Biochemist: What surface does this nanobody cover on its target, the beta-hydroxyacyl-ACP dehydratase from Companilactobacillus?

Structural biologist: A largely hydrophobic patch made of a helical stretch, neighbouring strands and loops rich in aromatic residues. Every structure and outcome here is computed, with no experiment behind it.

Biochemist: The target sequence is: MTTKPENLIPQRYPFEFIDKFVRVEAGVEASAIKLISINEWFFSQDNPNNLIVPRPFVIEMMAQTGVGAILSLHEGENLNVFFGGIRNAMFFKDIVPGDVLNITVKMKKIKGKVGLGSGIVLRNEVVICKADLIFIIEG

The starting nanobody, numbered sequentially rather than by an antibody scheme, is: QVQLQESGGGLVQAGGSLRLSCKASGIKLMLGSTTWYRQAPGKERELVALILFTGLVETVDSVKGRFTISRDNVQNTVYLEMNNLKPEDTAVYYCNALLSFKGKEYWGQGTQVTVSS

Here is the predicted structure of the unmutated complex.
Amino acid sequence: MTTKPENLIPQRYPFEFIDKFVRVEAGVEASAIKLISINEWFFSQDNPNNLIVPRPFVIEMMAQTGVGAILSLHEGENLNVFFGGIRNAMFFKDIVPGDVLNITVKMKKIKGKVGLGSGIVLRNEVVICKADLIFIIEG
Amino acid sequence: QVQLQESGGGLVQAGGSLRLSCKASGIKLMLGSTTWYRQAPGKERELVALILFTGLVETVDSVKGRFTISRDNVQNTVYLEMNNLKPEDTAVYYCNALLSFKGKEYWGQGTQVTVSS
């Protein structure tokens, strides 16, 4: 039932937003970790004292985690997962260098070609961000 | 056969505008992220702008407000709209597609952008 996390995503690409998967339950839930480095290119050079992770990358972290939960259902090359949209995104706290993020996406429903997930980002058990995620599954 | 085909480069006066296109065949760009890089003579290749799997975008500070990246999923094409061009924007611009869940990365051949003063 649980797929080994290391088989899902290469860990070494530029713009990789997941450092590793911690737990993957096929079609149900995936959890991942991202460590926030001060050396990320997207931290502003115009204001070096304001090092805050841009919100698009936080959404991307959750989306990639959710794809992990979906792809674990099928190991074949023909399953494609597209991003269908965000709903109800809420950002409660800024994310800064040195933070260790725990990202969890719980699949509420996978029906036909549509996956609906609930994403949450934690830092030290404090909720940083939440969003509802829509995935389109083709394959 | 996967191909990324850049187009839209050329010679333009400072203050002018260009629109670069990266048309993909053999893959769907919306399965991953697409990045525009540029390389000026004698310099390292540098990231300019990217559009993520989610469709959300980011640009580097030096071109923020002047360059806009977008993706047309029907045409399977990523665009870089370049406004208020400066001589320092002169470079070969490359399209890169990264399909992380497939473990695949693709590069285009590049298109020359030359901005005269």

Take Lys28Tyr/Thr54Ser. What do the original residues touch?

Structural biologist: Lys28 in CDR1 rests on target Phe82, while Thr54 in CDR2 hydrogen-bonds to target Glu60 and packs against it, Ile59 and Phe83. The variant comes out far behind in the prediction, so the starting design remains the parent. Tyr28 keeps Phe82, and Ser54 keeps the hydrogen bonds but loses Ile59. The missing methyl may matter, though either mutation could be responsible.

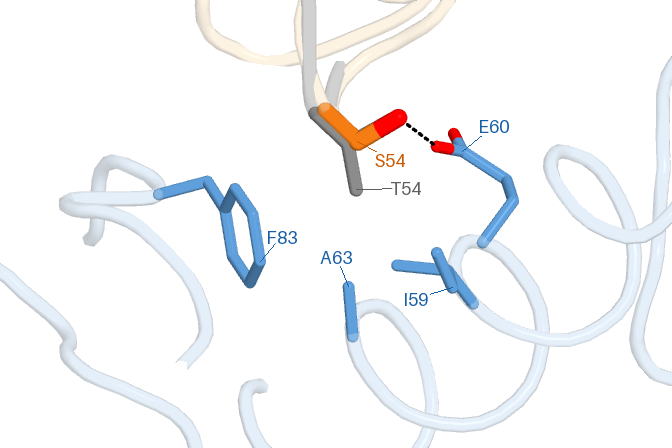
Thr54Ser beside target Ile59, Glu60 and Phe83, with the old side chain gray, the new one orange and target residues blue. The close-ups each come from a single predicted structure, whose polar contacts are dashed; only those that persist from model to model count as bonds in the text.

Biochemist: What about Leu50Trp, where the CDR2 leucine lies against target Trp41?

Structural biologist: It underperforms in silico. Trp50 keeps Trp41 and adds target Phe15, so the contacts don't explain the result. Perhaps the rigid indole fits awkwardly between those rings.

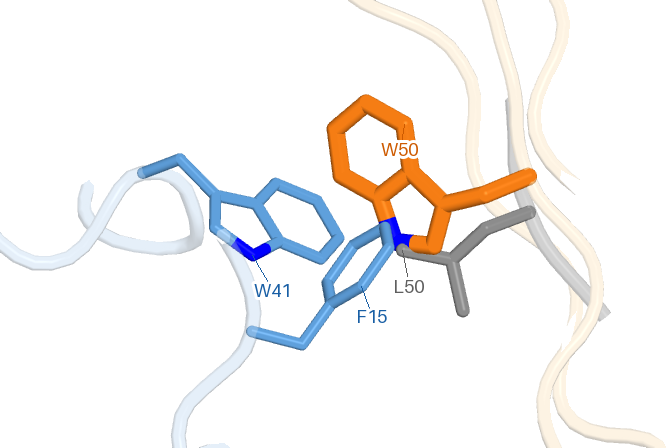
Leu50Trp with target Phe15 and Trp41.

Biochemist: And Leu31Gln/Leu56Phe/Lys102Leu?

Structural biologist: Leu31 in CDR1 touches target Asn80 and Phe82, Leu56 in CDR2 touches target Pro56 and Ile59, and Lys102 in CDR3 hydrogen-bonds to Asn80. This combination comes out behind in the prediction. The pose shifts, Gln31 bonds to Asn80, Phe56 trades Ile59 for target Phe57, and Leu102 has no lasting contact. The blame can't be divided.

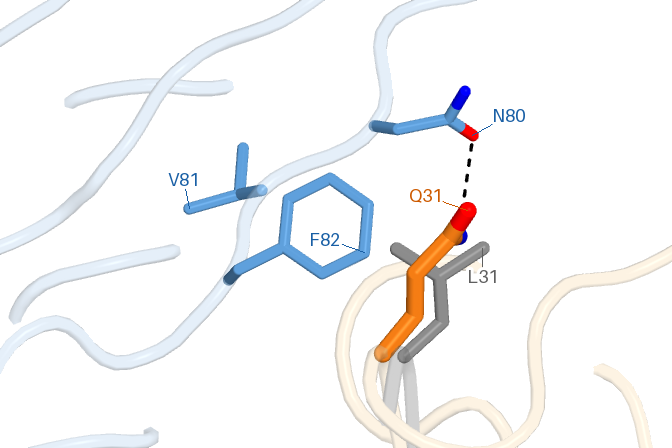
Leu31Gln with target Asn80, Val81 and Phe82.

Biochemist: How does Thr54Ser/Glu58Asp fare?

Structural biologist: Thr54 sits at target Ile59, Glu60 and Phe83, and Glu58, also in CDR2, lies on target Pro54 and Phe57. The pair underperforms the parent in silico. In a shifted pose, Ser54 again loses Ile59, and the shorter Asp58 leaves both partners for target Trp41. Shortening these side chains may loosen CDR2's fit.

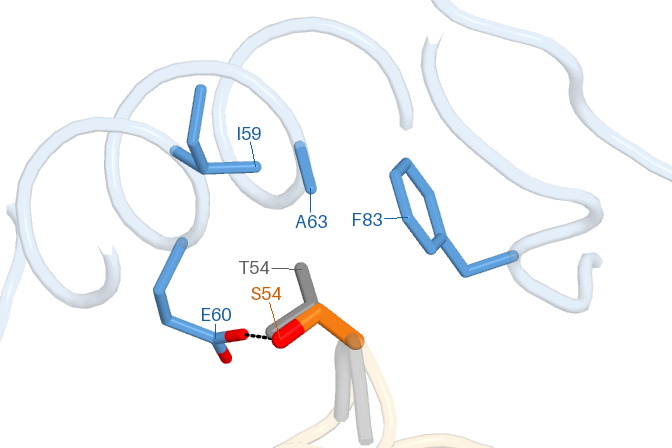
Thr54Ser with target Ile59, Glu60, Ala63 and Phe83.

Biochemist: What does Thr54Ala do alone, given the threonine's bonds to target Glu60?

Structural biologist: The prediction puts it far behind. Ala54 retains the backbone hydrogen bond but loses the side-chain one, along with target Ile59. Together with the serine variants, this suggests that both the hydroxyl and the methyl are useful.

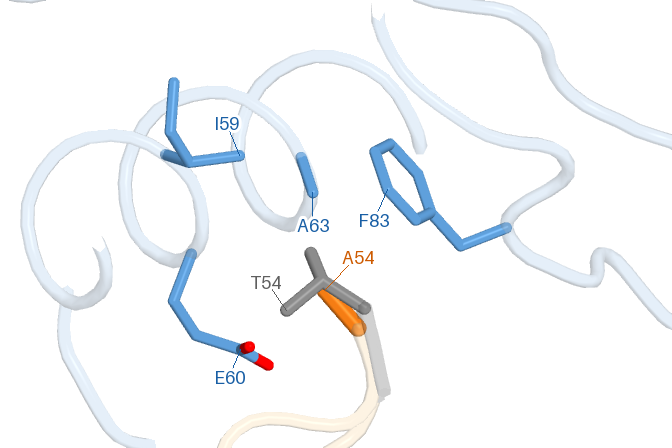
Thr54Ala with target Ile59, Glu60 and Phe83.

Biochemist: What happens with Met30Tyr/Phe101Leu?

Structural biologist: Met30 in CDR1 leans on target Phe82, and Phe101 in CDR3 on target Ile9, Gln64, Val67 and Leu71. In silico, the variant underperforms. The binder shifts: Tyr30 adds a hydrogen bond to target Asn80, Leu101 meets target Phe21, Gly68 and Leu71, and binder Lys28 and Leu31 leave Phe82. That lost packing may outweigh the new bond.

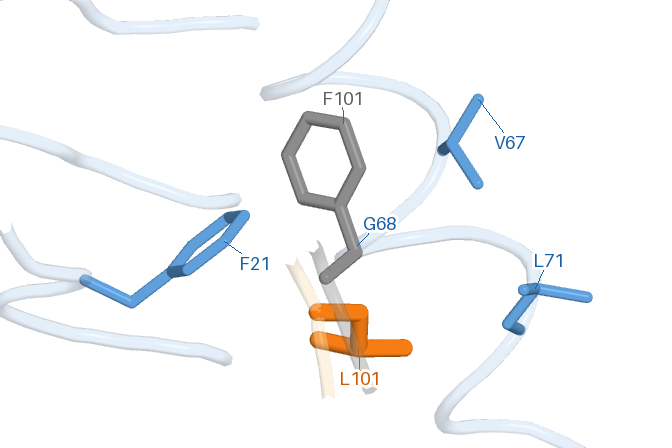
Phe101Leu with target Phe21, Val67, Gly68 and Leu71, the old binder overlaid on the new pose.

Biochemist: And Gly103Tyr, at a CDR3 glycine that only grazes target Pro10?

Structural biologist: It comes out well behind in the prediction, a large drop. Tyr103 bonds to the backbone of target Ile18, but the pose moves and binder Thr54 and Leu56 lose target Ile59. Accommodating the ring probably disturbs packing elsewhere.

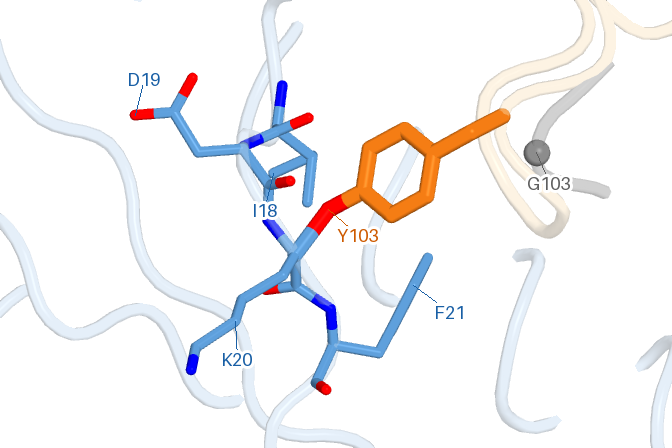
Gly103Tyr with target Ile18, Asp19, Lys20 and Phe21, the old binder overlaid on the new pose.

Biochemist: Leu98 in CDR3 has no persistent target contact. What about Leu98Val?

Structural biologist: That variant underperforms in silico. Val98 makes no lasting contact either, yet the pose shifts and CDR2 loses packing on target Pro54, Pro56 and Ile59. The effect seems indirect, possibly through CDR3's shape.

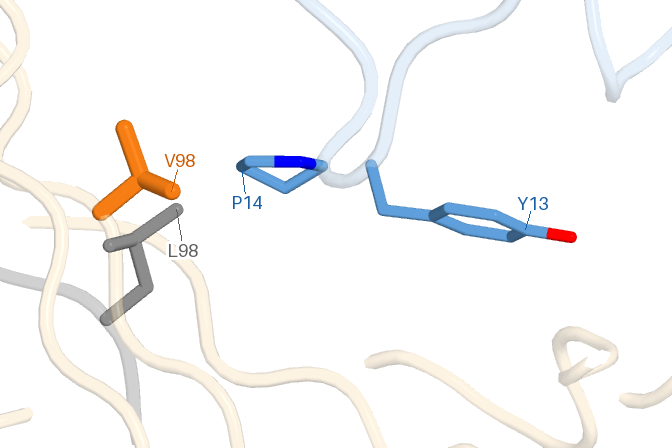
Leu98Val with target Tyr13 and Pro14.

Biochemist: And Glu58Asn/Phe101Val?

Structural biologist: Glu58 covers target Pro54 and Phe57, and Phe101 spans target Ile9, Gln64, Val67 and Leu71. The prediction places this variant behind the parent. With the pose altered, Asn58 touches target Trp41 and Phe57, while Val101 keeps only Val67 and Leu71. Valine may cover too little, although neither mutation is isolated.

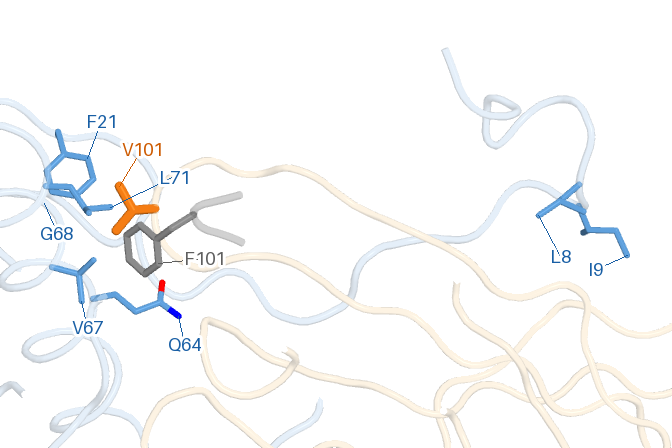
Phe101Val with target Ile9, Gln64, Val67 and Leu71.

Biochemist: What does Leu31Tyr do, where the leucine meets target Asn80 and Phe82?

Structural biologist: It underperforms in silico. Tyr31 keeps both and hydrogen-bonds to target Glu138, but the binder moves, with Lys28 leaving Phe82 and Leu52 leaving target Pro56. The added bond apparently doesn't repay that rearrangement.

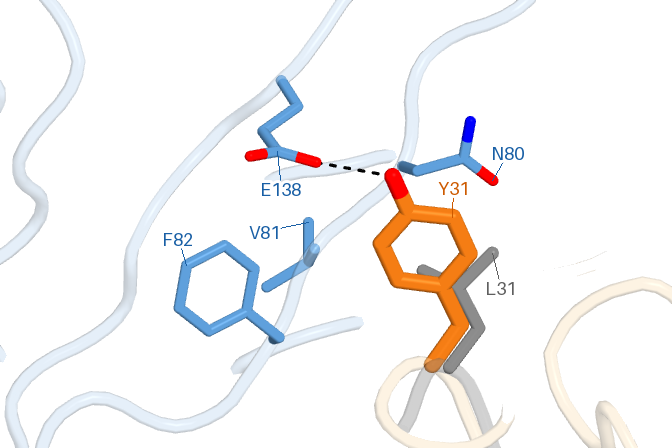
Leu31Tyr with target Asn80, Phe82 and Glu138.

Biochemist: And Leu50Met, at the leucine against target Trp41?

Structural biologist: This one comes out ahead in the prediction and becomes the parent. Met50 still packs on Trp41. Elsewhere, binder Asp61 gains target Ser44, Ser100 gains target Phe15, and Lys102 bonds to target Asn78. A flexible, unbranched chain may settle against the aromatic surface more easily than leucine or tryptophan.

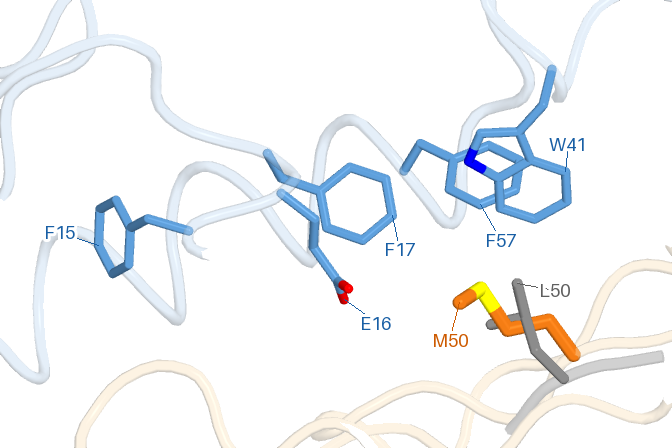
Leu50Met with target Phe15, Phe17, Trp41 and Phe57.

Biochemist: With Met50 in place, how does Leu56Phe/Phe101Tyr fare?

Structural biologist: Leu56 touches target Pro56 and Ile59, and Phe101 now touches target Ile9, Phe15, Gln64, Val67 and Leu71. The variant outperforms the parent in silico, and both mutations carry forward. In a shifted pose, Phe56 lies on Pro56 and target Phe57, and Tyr101 on Val67 and Leu71. Binder Lys28 bonds to target Asn80 and the backbone of Leu79, while binder Leu31 loses its contacts. The new seating may be what helps. Phe56 also appears in an earlier losing combination, so neither mutation can claim the gain.

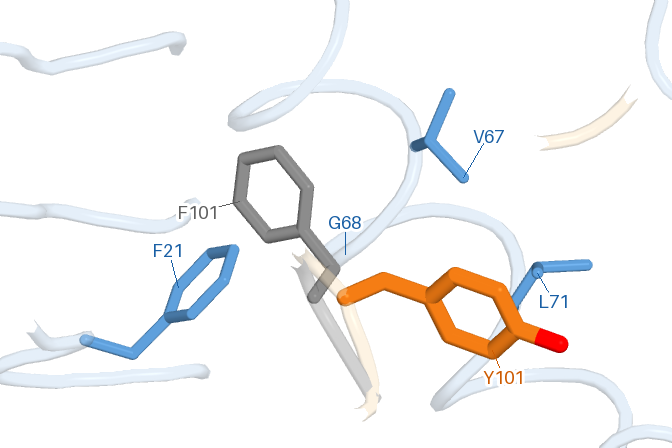
Phe101Tyr with target Phe21, Val67, Gly68 and Leu71, the old binder overlaid on the new pose.

Biochemist: What about Met50Tyr/Phe53Leu/Ser100Asp?

Structural biologist: Met50 rests on target Trp41. Phe53 in CDR2 sits among target Ala63, Val67, Val81, Phe82, Phe83 and Phe135, and Ser100 in CDR3 touches target Ile18 and Gln64. The variant underperforms by a wide margin in silico. Tyr50 adds aromatic contacts and Asp100 adds hydrogen bonds, but Leu53 keeps only Val67 and Phe83 from that pocket, picking up Gln64. An underfilled pocket is one plausible cause; a ring at 50 or a partly buried charge at 100 could also hurt.

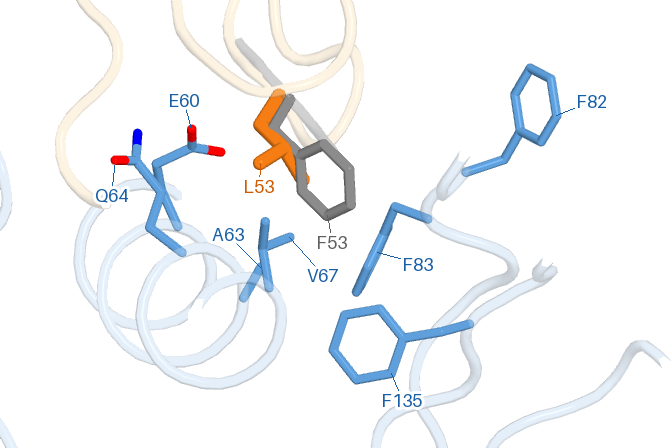
Phe53Leu with target Ala63, Val67, Phe82, Phe83 and Phe135.

Biochemist: And Phe53Tyr/Leu98Ile/Tyr101Arg?

Structural biologist: Phe53 occupies that pocket, Leu98 now touches target Glu16 and Phe17, and Tyr101 lies on target Val67 and Leu71. In the prediction, the trio comes out far behind. The pose shifts, and Tyr53 bonds to the backbone of target Val81 and Phe83. Ile98 only brushes Glu16, while Arg101 leaves Val67 and bonds to the backbone of target Glu77 and Leu79. Trading hydrophobic packing for polar contacts may be costly here.

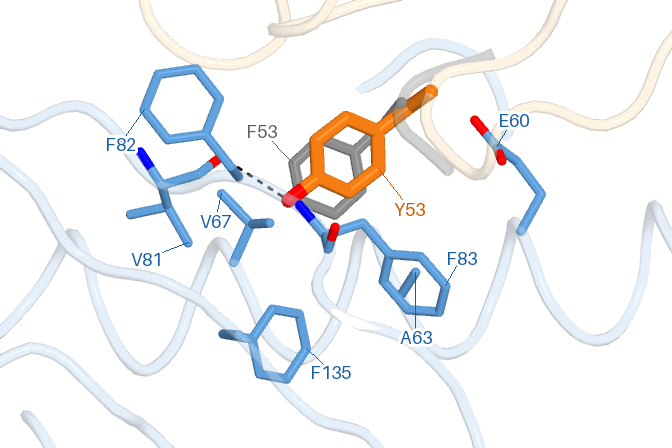
Phe53Tyr with target Ala63, Val67, Val81 and Phe83.

Biochemist: How does Ser33Gln/Gly103Lys/Glu105Asn do?

Structural biologist: Ser33 in CDR1 just grazes target Phe17 and Gln64. In CDR3, Gly103 has no stable contact and Glu105 touches target Pro14. The variant outperforms in silico and takes over as parent. Gln33 packs on Phe17 and hydrogen-bonds to Gln64 and the backbone of target Phe15, which framework Tyr37 now also bonds to. Lys103 skims target Asp19, and Asn105 keeps Pro14. Glutamine's reach is an appealing explanation, but the charge changes could also help near this acidic loop.

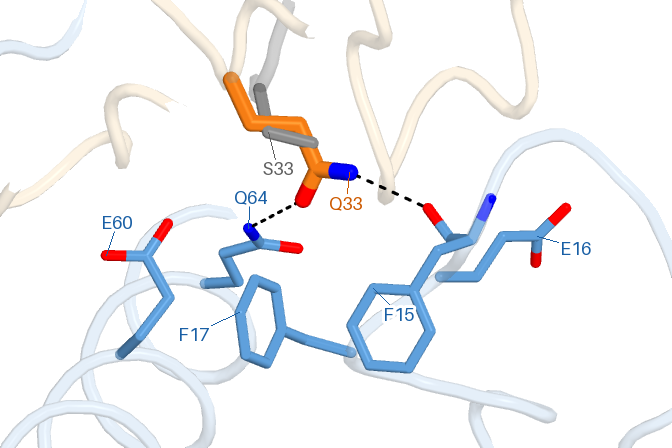
Ser33Gln with target Phe15, Phe17 and Gln64.

Biochemist: From there, what does Met50Val/Leu52Arg do?

Structural biologist: Met50 now touches target Phe15, Phe17 and Trp41, and Leu52 in CDR2 touches target Phe17, Phe57 and Glu60. The pair falls far behind in the prediction. Val50 has no lasting contact, and Arg52 loses Phe57 without forming a salt bridge to Glu60. Valine is probably too short, and arginine too polar for these aromatic neighbours.

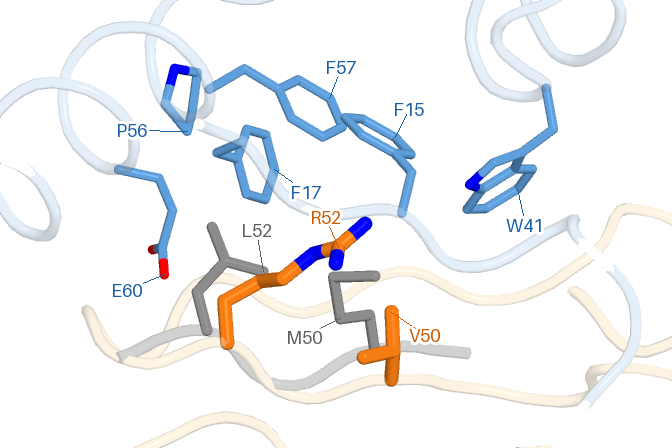
Met50Val and Leu52Arg with target Phe15, Phe17, Trp41, Phe57 and Glu60.

Biochemist: And Leu52Met/Phe53Trp, with the leucine on those same partners and the phenylalanine in its pocket?

Structural biologist: It comes out about level in the prediction, so the parent stays. Met52 keeps the leucine's contacts, while Trp53 adds target Phe135 and a bond to the backbone of target Val81. Both sites seem to tolerate these hydrophobic replacements, with no net benefit.

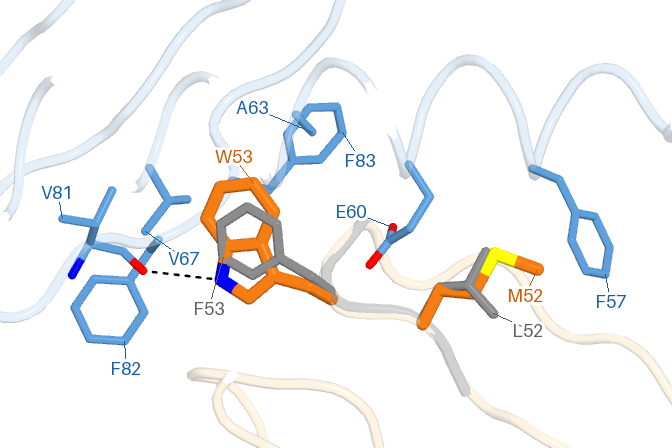
Leu52Met and Phe53Trp with target Phe57, Glu60, Val67, Val81 and Phe83.

Biochemist: What about Ser100Phe/Tyr101Phe?

Structural biologist: Ser100 hydrogen-bonds to target Gln64. Tyr101 now packs against target Phe21, Gly68, Leu71 and Ser72, and bonds to target Glu75. The variant underperforms in silico. Both phenylalanines reach target Val67, but the bonds to Gln64 and Glu75 vanish, suggesting that at least one hydroxyl is worth keeping.

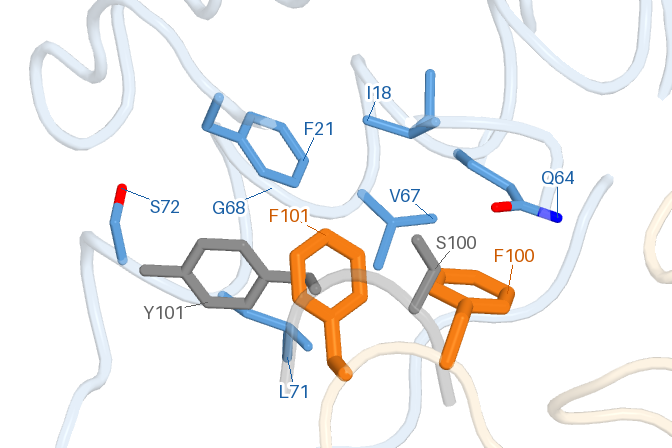
Ser100Phe and Tyr101Phe with target Phe21, Gln64, Val67 and Leu71.

Biochemist: Which design is best overall?

Structural biologist: The one carrying Ser33Gln/Leu50Met/Leu56Phe/Phe101Tyr/Gly103Lys/Glu105Asn. It comes out far ahead of the start in the prediction, with a confidently modelled interface.

Its sequence is: QVQLQESGGGLVQAGGSLRLSCKASGIKLMLGQTTWYRQAPGKERELVAMILFTGFVETVDSVKGRFTISRDNVQNTVYLEMNNLKPEDTAVYYCNALLSYKKKNYWGQGTQVTVSS

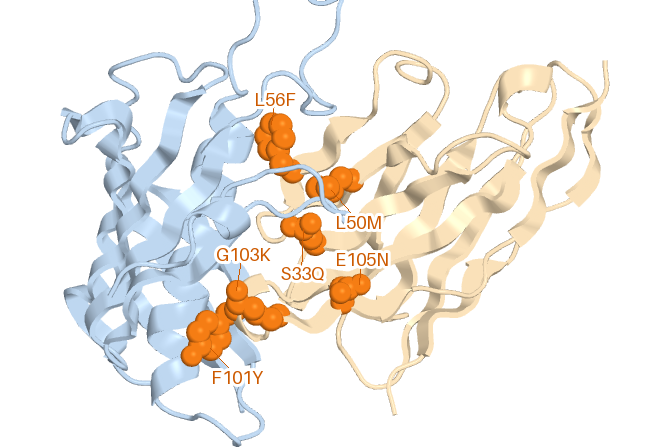
The final complex, target pale blue and binder pale orange, with side chains that differ from the start as orange spheres.

Biochemist: So what does this target want from a binder?

Structural biologist: The predictions favor a hydrophobic centre with well-placed polar groups. In CDR2, that means flexible methionine at 50 against target Phe15, Phe17 and Trp41, leucine or methionine at 52, and phenylalanine or tryptophan at 53 in the pocket around target Val67 and Phe83. Threonine at 54 supplies hydrogen bonds to target Glu60.

Around that centre, they favor Met30 and Leu31 on target Phe82, Phe56 on target Pro56, Gln33 and Ser100 bonding to target Gln64, and Tyr101 lying on target Leu71 while reaching Glu75. Most of these preferences rest on combined mutations, so they are less certain than those for Met50 and Thr54.

The predictions argue against shrinking binder positions 54 or 98, and against tryptophan at 50 or tyrosine at 31 or 103. More tentatively, they disfavor smaller side chains at 50, 53 and 101, and arginine at 52 or 101. They also discourage gaining a hydrogen bond at the expense of existing packing.